Interviewer: The target is a nucleotidyltransferase family protein from Brevundimonas.

Its sequence is: MAATLTRPLLRDQALTRLRDLESRLRQMGIVSLFLFGSTARDEAGPDSDVDLFGDLDPERHFGFAYFGLSGEIGDLIGQKVDFMSRESLHPMLKDRIIASGVRVF

The starting antibody Fv, with heavy chain (HC) and light chain (LC) each numbered sequentially, is: VH: QVQLQQPGADLVRPGVSVKLSCKASGYTFTWHWMNWVKQRPGQGLEWIGMIDPSGSDIRLSQKFKDKATLTVDKSSSTAYMQLSSPTSEDSAVYYCARLDALRPAFLYWGQGTLVTVSA VL: DIVLTQSPASLTVSLGQRATISCRASKSLLIGGNNLLEWYQQKPGQPPKLLIYRASRLESGIPARFSGSGSRTDFTLTINPVEADDVATYYCQQSLELPVTFGGGTKLEIK

Designer: Every structure and binding outcome here is a computer prediction, with nothing measured.

Interviewer: The first step is HC p.Trp33Tyr, in CDR-H1. The tryptophan lies against target Phe67 and hydrogen-bonds to its backbone. What happens with a smaller aromatic?

Designer: Predicted binding is essentially unchanged. Tyrosine loses the hydrogen bond but still rests against Phe67, which suggests that the ring contact matters more than the bond. The parent sequence keeps tryptophan.

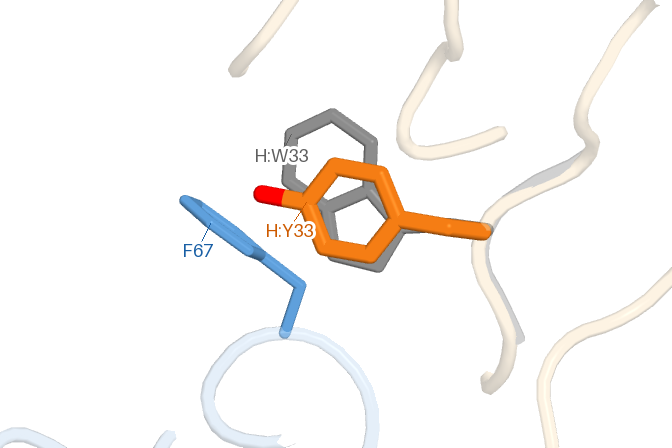
HC p.Trp33Tyr beside target Phe67, with the old side chain in gray, the new one in orange and the target in blue. These views use one predicted model apiece and draw its polar contacts as dashes; only those that persist from model to model count as bonds in the text.

Interviewer: What about HC p.Thr30Tyr? That threonine only grazes Lys80, in a target loop.

Designer: The calculation has no real preference. Tyrosine also just brushes Lys80, so the extra bulk seems to find no useful surface, and threonine stays.

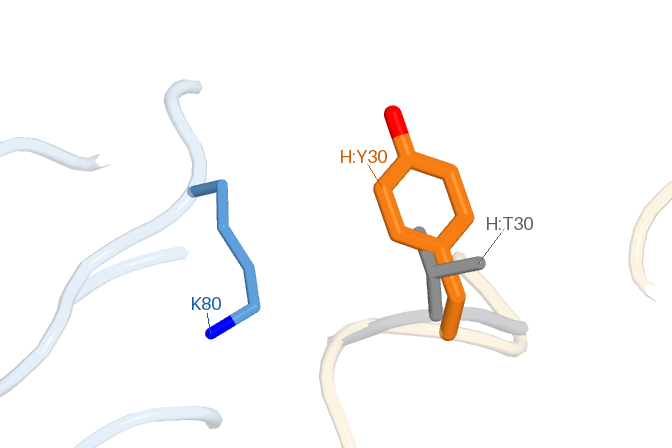
HC p.Thr30Tyr near target Lys80.

Interviewer: In CDR-H3, HC p.Pro104Trp replaces a proline that sits against Ala65 on a target helix. How does that fare?

Designer: It is strongly disfavored by the calculation, and we keep proline. Tryptophan retains the Ala65 contact and reaches the target's loop residues Arg60 and Phe62. Touching more is evidently not enough: the bulky ring may crowd this spot and strain the fit around it.

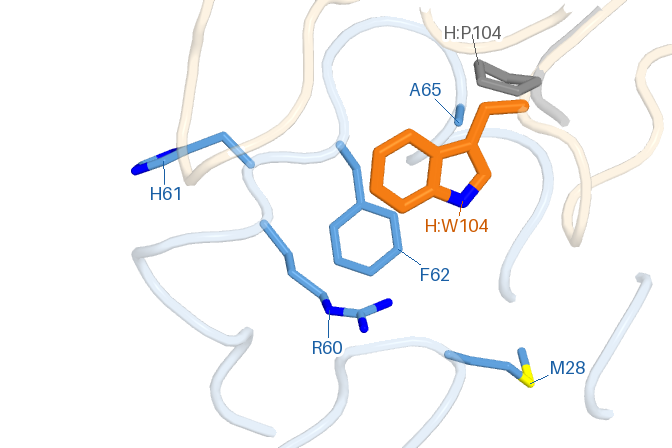
HC p.Pro104Trp with target Met28, Arg60, His61, Phe62 and Ala65.

Interviewer: HC p.Ser54Ala removes a hydroxyl from CDR-H2, where the serine makes glancing contact with target Lys80. Does it matter?

Designer: Predicted binding stays about level. Alanine is just as marginal a neighbor of Lys80, so the hydroxyl probably contributes little. The mutation is not carried forward.

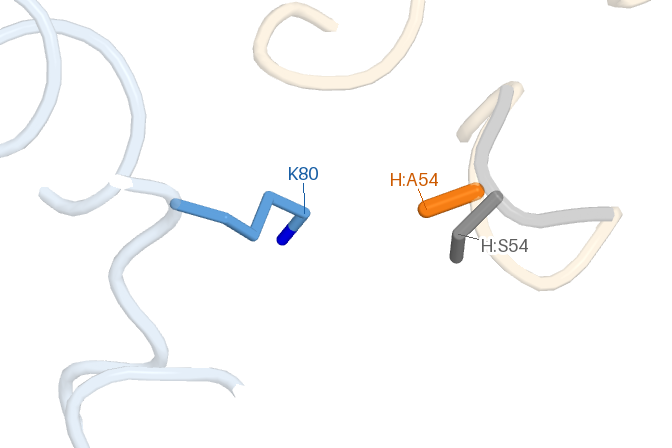
HC p.Ser54Ala near target Lys80.

Interviewer: Next is HC p.Leu99Arg, in CDR-H3. The leucine nestles against target Phe64. What does arginine do there?

Designer: Predicted binding is sharply reduced. The model cannot place this variant on the target with confidence, so there are no new contacts to trust. The likely problem is that a charged group, costly to strip of water, is put where a nonpolar side chain covers an aromatic ring. Leucine remains.

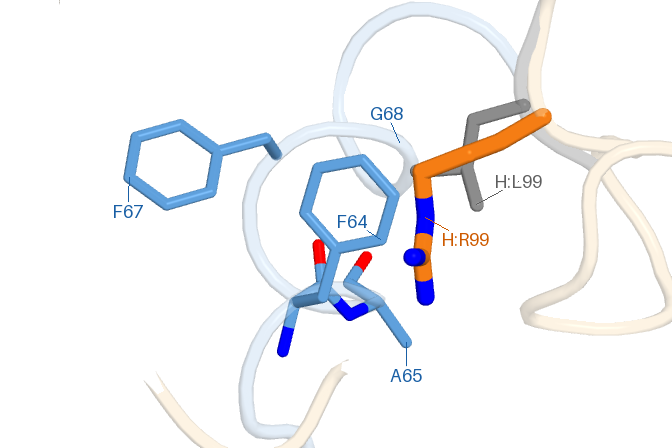
HC p.Leu99Arg overlaid on the parent sequence's pose, with target Phe64, Ala65, Phe67 and Gly68.

Interviewer: And HC p.Trp31Asn? This CDR-H1 tryptophan spreads over target Gly74 and Asp75 in a helix, and Gly78, Gln79 and Lys80 in the following loop.

Designer: The calculation heavily disfavors it, and again no reliable bound arrangement emerges. Glycines leave the target's backbone exposed, making a surface that a broad, flat ring can lie on. Asparagine is presumably too small and polar to cover it, so tryptophan stays.

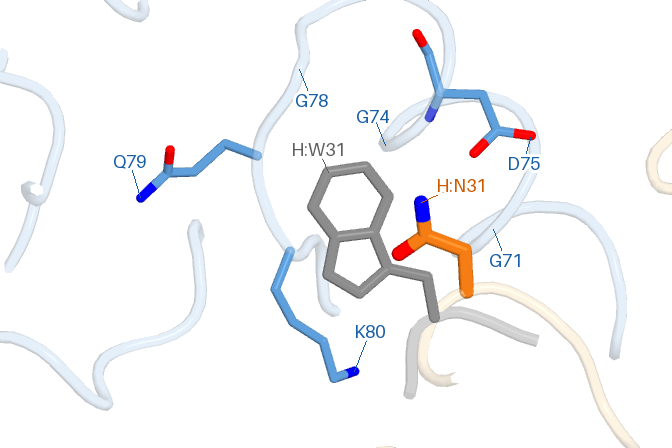
HC p.Trp31Asn overlaid on the parent sequence's pose, with target Gly71, Gly74, Asp75, Gly78, Gln79 and Lys80.

Interviewer: HC p.Met50Ile puts a branched side chain in CDR-H2, where methionine touches both Phe64 and Phe67 of the target. What is the result?

Designer: There is little change in predicted binding. Isoleucine keeps Phe67 but lets go of Phe64. Meanwhile HC Leu99 picks up Phe67, and HC Thr30 gains a backbone hydrogen bond to target Lys80. Those shifts may offset the loss, and the parent sequence stands.

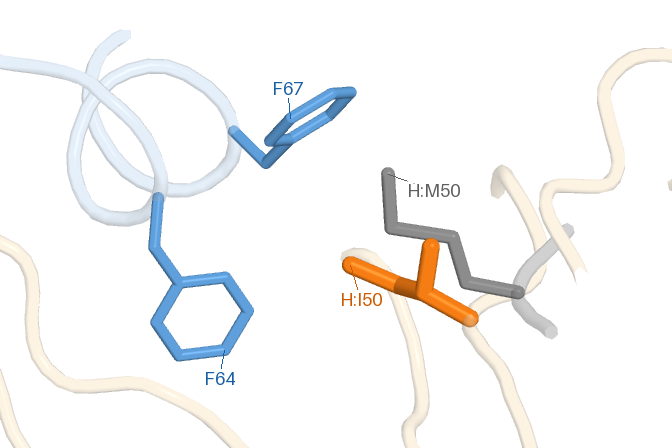
HC p.Met50Ile with target Phe64 and Phe67.

Interviewer: On the light chain, LC p.Leu96Phe alters a CDR-L3 leucine that skims target Gly63 and Phe64. Does a ring make a difference?

Designer: Not an appreciable one in the calculation. Phenylalanine skims the same residues, and target His61 too, without settling against any of them. Such light contact probably adds little, and leucine is retained.

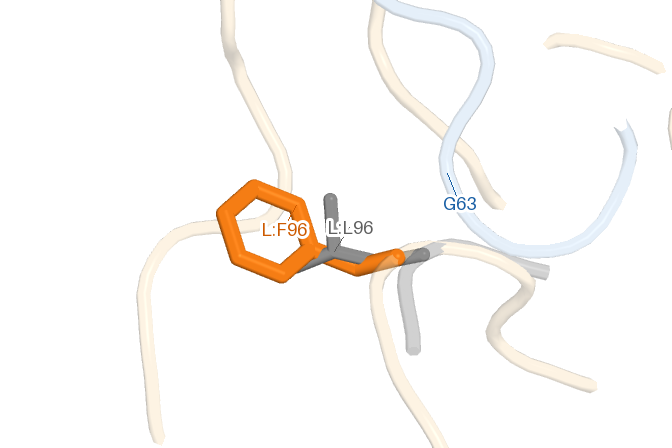
LC p.Leu96Phe near target Gly63.

Interviewer: In CDR-L1 we have LC p.Ile31Tyr. The isoleucine leans on His61 in a target loop. How does tyrosine compare?

Designer: Predicted binding is reduced, so isoleucine stays. Tyrosine still leans on His61, and the contacts do not explain the drop. A compact aliphatic shape may simply fit better.

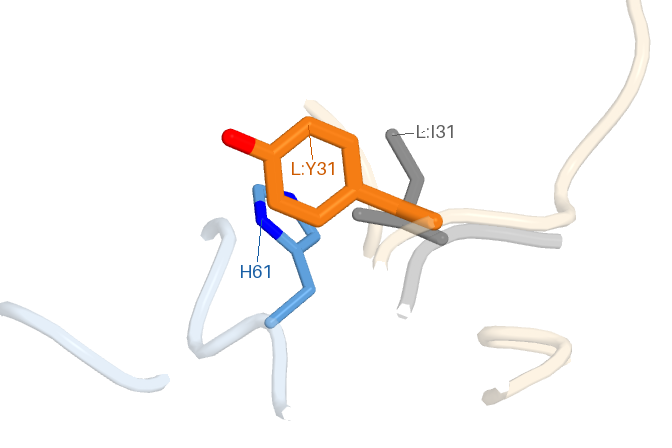
LC p.Ile31Tyr beside target His61.

Interviewer: Back in CDR-H3, what about HC p.Pro104Asp, again replacing the proline that rests on target Ala65?

Designer: This is favored by the calculation and becomes the parent sequence. Aspartate preserves the Ala65 contact and forms a salt bridge with target Arg60. LC Asn34 also gains a hydrogen bond to the backbone of target Glu59. Tryptophan reached Arg60 as well, so the benefit probably comes from meeting that arginine with a small side chain of opposite charge.

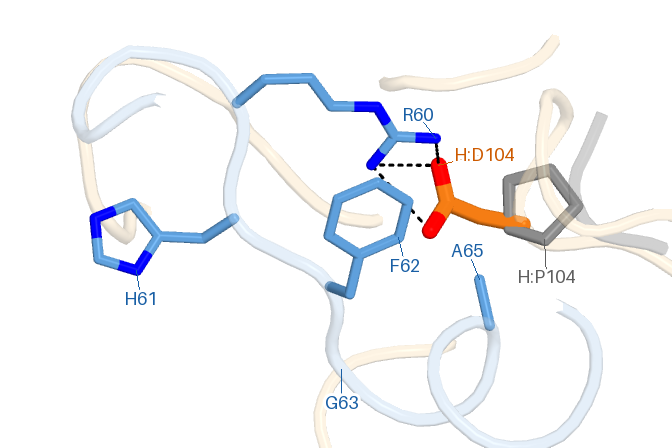
HC p.Pro104Asp with target Arg60, His61, Phe62, Gly63 and Ala65.

Interviewer: On that background comes HC p.Thr30Leu, at the threonine on the fringe of target Lys80. Any effect?

Designer: Predicted binding hardly moves, and the mutation is left behind. Leucine remains at the very edge of contact with Lys80. With tyrosine also neutral, this position appears to be peripheral.

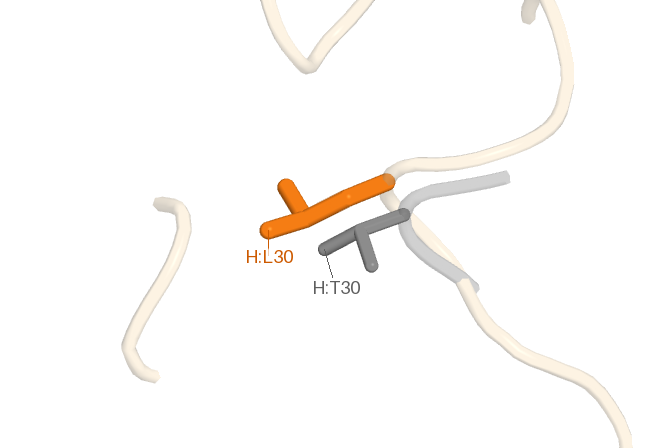
HC p.Thr30Leu, with no target residue close enough to be drawn.

Interviewer: HC p.Trp33Ser returns to the tryptophan that covers target Phe67 and bonds to its backbone. What does the model make of serine?

Designer: It predicts a steep loss of binding, so tryptophan is kept. Serine scarcely reaches Phe67, and a new contact between HC Ala101 and target Ala65 does not compensate. Tyrosine lost the hydrogen bond too and was tolerated, so the missing aromatic surface is the likelier cause.

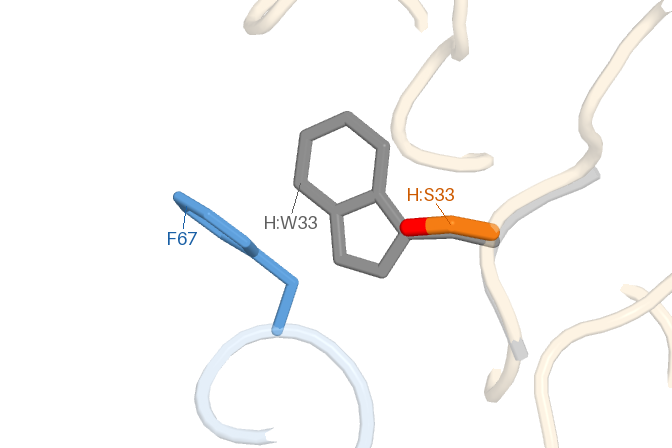
HC p.Trp33Ser with target Phe67.

Interviewer: Now HC p.Asp100Gly. This CDR-H3 aspartate sits close to target Glu72, negative charge beside negative charge. How does it come out?

Designer: It is disfavored by the calculation and is not adopted. Glycine removes the like-charge pairing and is only faintly in touch with Glu72. HC Asp104 gains hydrogen bonds to the backbone of target Phe64 and Ala65, but HC Leu99 loses its contact with Ala65, and HC Ala101 loses target Gly68. Glycine's flexibility may let the loop slip from its best shape.

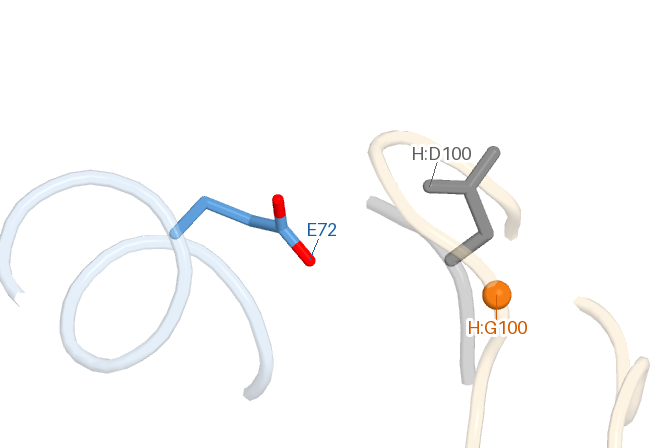
HC p.Asp100Gly near target Glu72.

Interviewer: And HC p.Asp100Asn, at the same aspartate beside target Glu72?

Designer: Predicted binding is improved, and this joins HC p.Pro104Asp in the parent sequence. Asparagine itself has little contact with Glu72, but HC Arg98 now forms a salt bridge with that glutamate. HC Ala101 also settles against target Ala65, and LC Gly33 makes a backbone-to-backbone hydrogen bond with target Glu59. Given the glycine result, removing the charge is not sufficient. Asparagine probably works because it relieves the repulsion while keeping aspartate's size and the loop's shape.

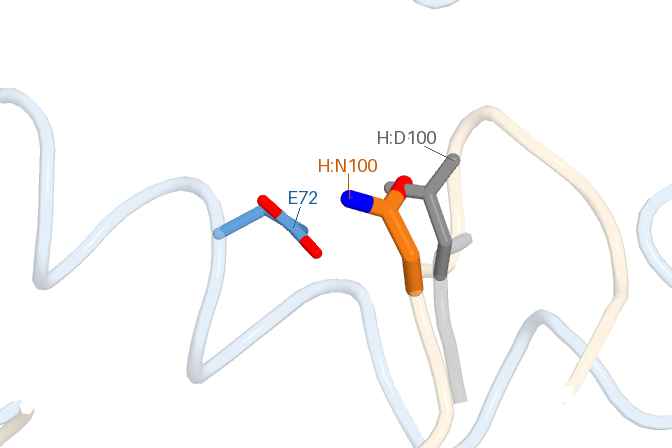
HC p.Asp100Asn near target Glu72.

Interviewer: LC p.Leu98Tyr changes a CDR-L3 leucine that contacts target Phe64 and Phe67. What does an aromatic do next to those rings?

Designer: The calculation rates it about equal to the parent sequence, which stays as it is. Tyrosine holds both phenylalanines, and HC Trp47 comes into contact with Phe64, but the backbone bond between LC Gly33 and target Glu59 disappears. Gain and loss may cancel.

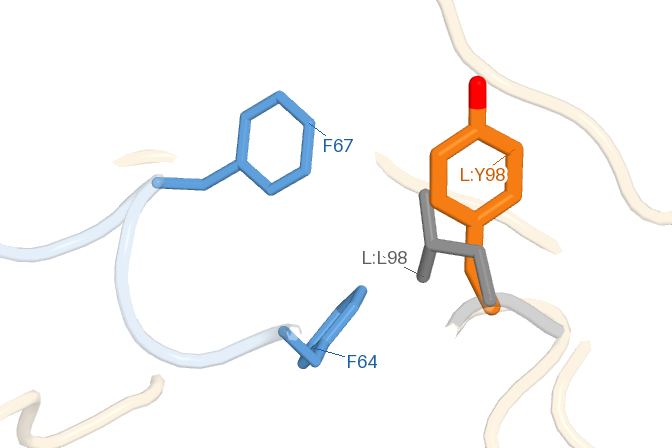
HC-paired light chain mutation LC p.Leu98Tyr with target Phe64 and Phe67.

Interviewer: What about LC p.Leu98Ile, swapping that leucine against the same phenylalanines for its isomer?

Designer: Predicted binding is again effectively unchanged, and leucine stays. Isoleucine keeps target Phe64 but gives up Phe67. Leucine, tyrosine and isoleucine all cover Phe64, which may be the main job of this position.

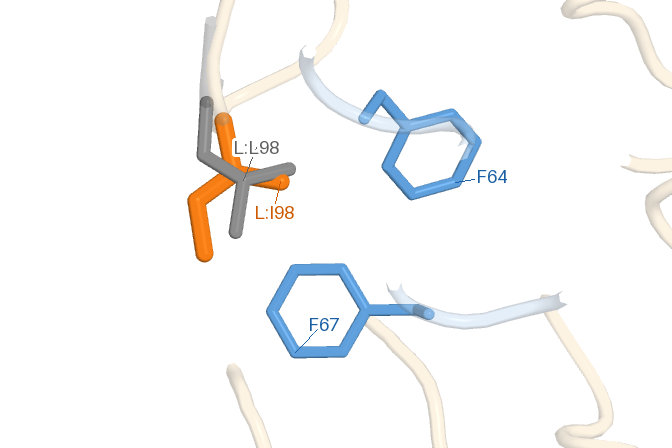
LC p.Leu98Ile with target Phe64 and Phe67.

Interviewer: Which design is best overall?

Designer: The one carrying HC p.Asp100Asn + p.Pro104Asp. Its predicted binding is greatly improved over the start, and its interface is modelled with confidence.

Its sequence is: VH: QVQLQQPGADLVRPGVSVKLSCKASGYTFTWHWMNWVKQRPGQGLEWIGMIDPSGSDIRLSQKFKDKATLTVDKSSSTAYMQLSSPTSEDSAVYYCARLNALRDAFLYWGQGTLVTVSA VL: DIVLTQSPASLTVSLGQRATISCRASKSLLIGGNNLLEWYQQKPGQPPKLLIYRASRLESGIPARFSGSGSRTDFTLTINPVEADDVATYYCQQSLELPVTFGGGTKLEIK

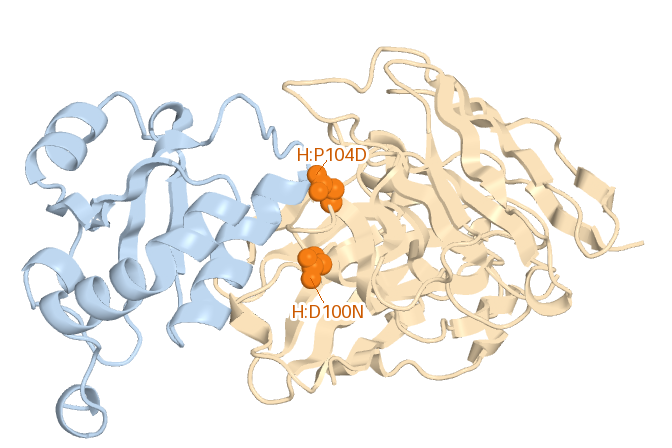
The whole final complex, with the target in pale blue, the binder in pale orange and the side chains that differ from the start as orange spheres.

Interviewer: So what does this target want from a binder?

Designer: The predictions favor nonpolar cover for the target's helical Phe64 and Phe67. That means a hydrophobic residue such as leucine at HC 99 and an aromatic at HC 33, with some latitude among hydrophobic side chains at HC 50 and LC 98. They also favor tryptophan at HC 31, across the target's stretch from Gly74 to Lys80, and isoleucine over tyrosine at LC 31, against target His61.

Around that core, they favor matched charges in CDR-H3: aspartate at HC 104 for target Arg60, and neutral asparagine at HC 100, with HC Arg98 pairing with target Glu72.

The calculation argues against arginine at HC 99, small polar replacements for the CDR-H1 tryptophans, a bulky ring at HC 104, and aspartate or glycine at HC 100. The mutations tried at the rim, at HC 30, HC 54 and LC 96, leave predicted binding about where it was.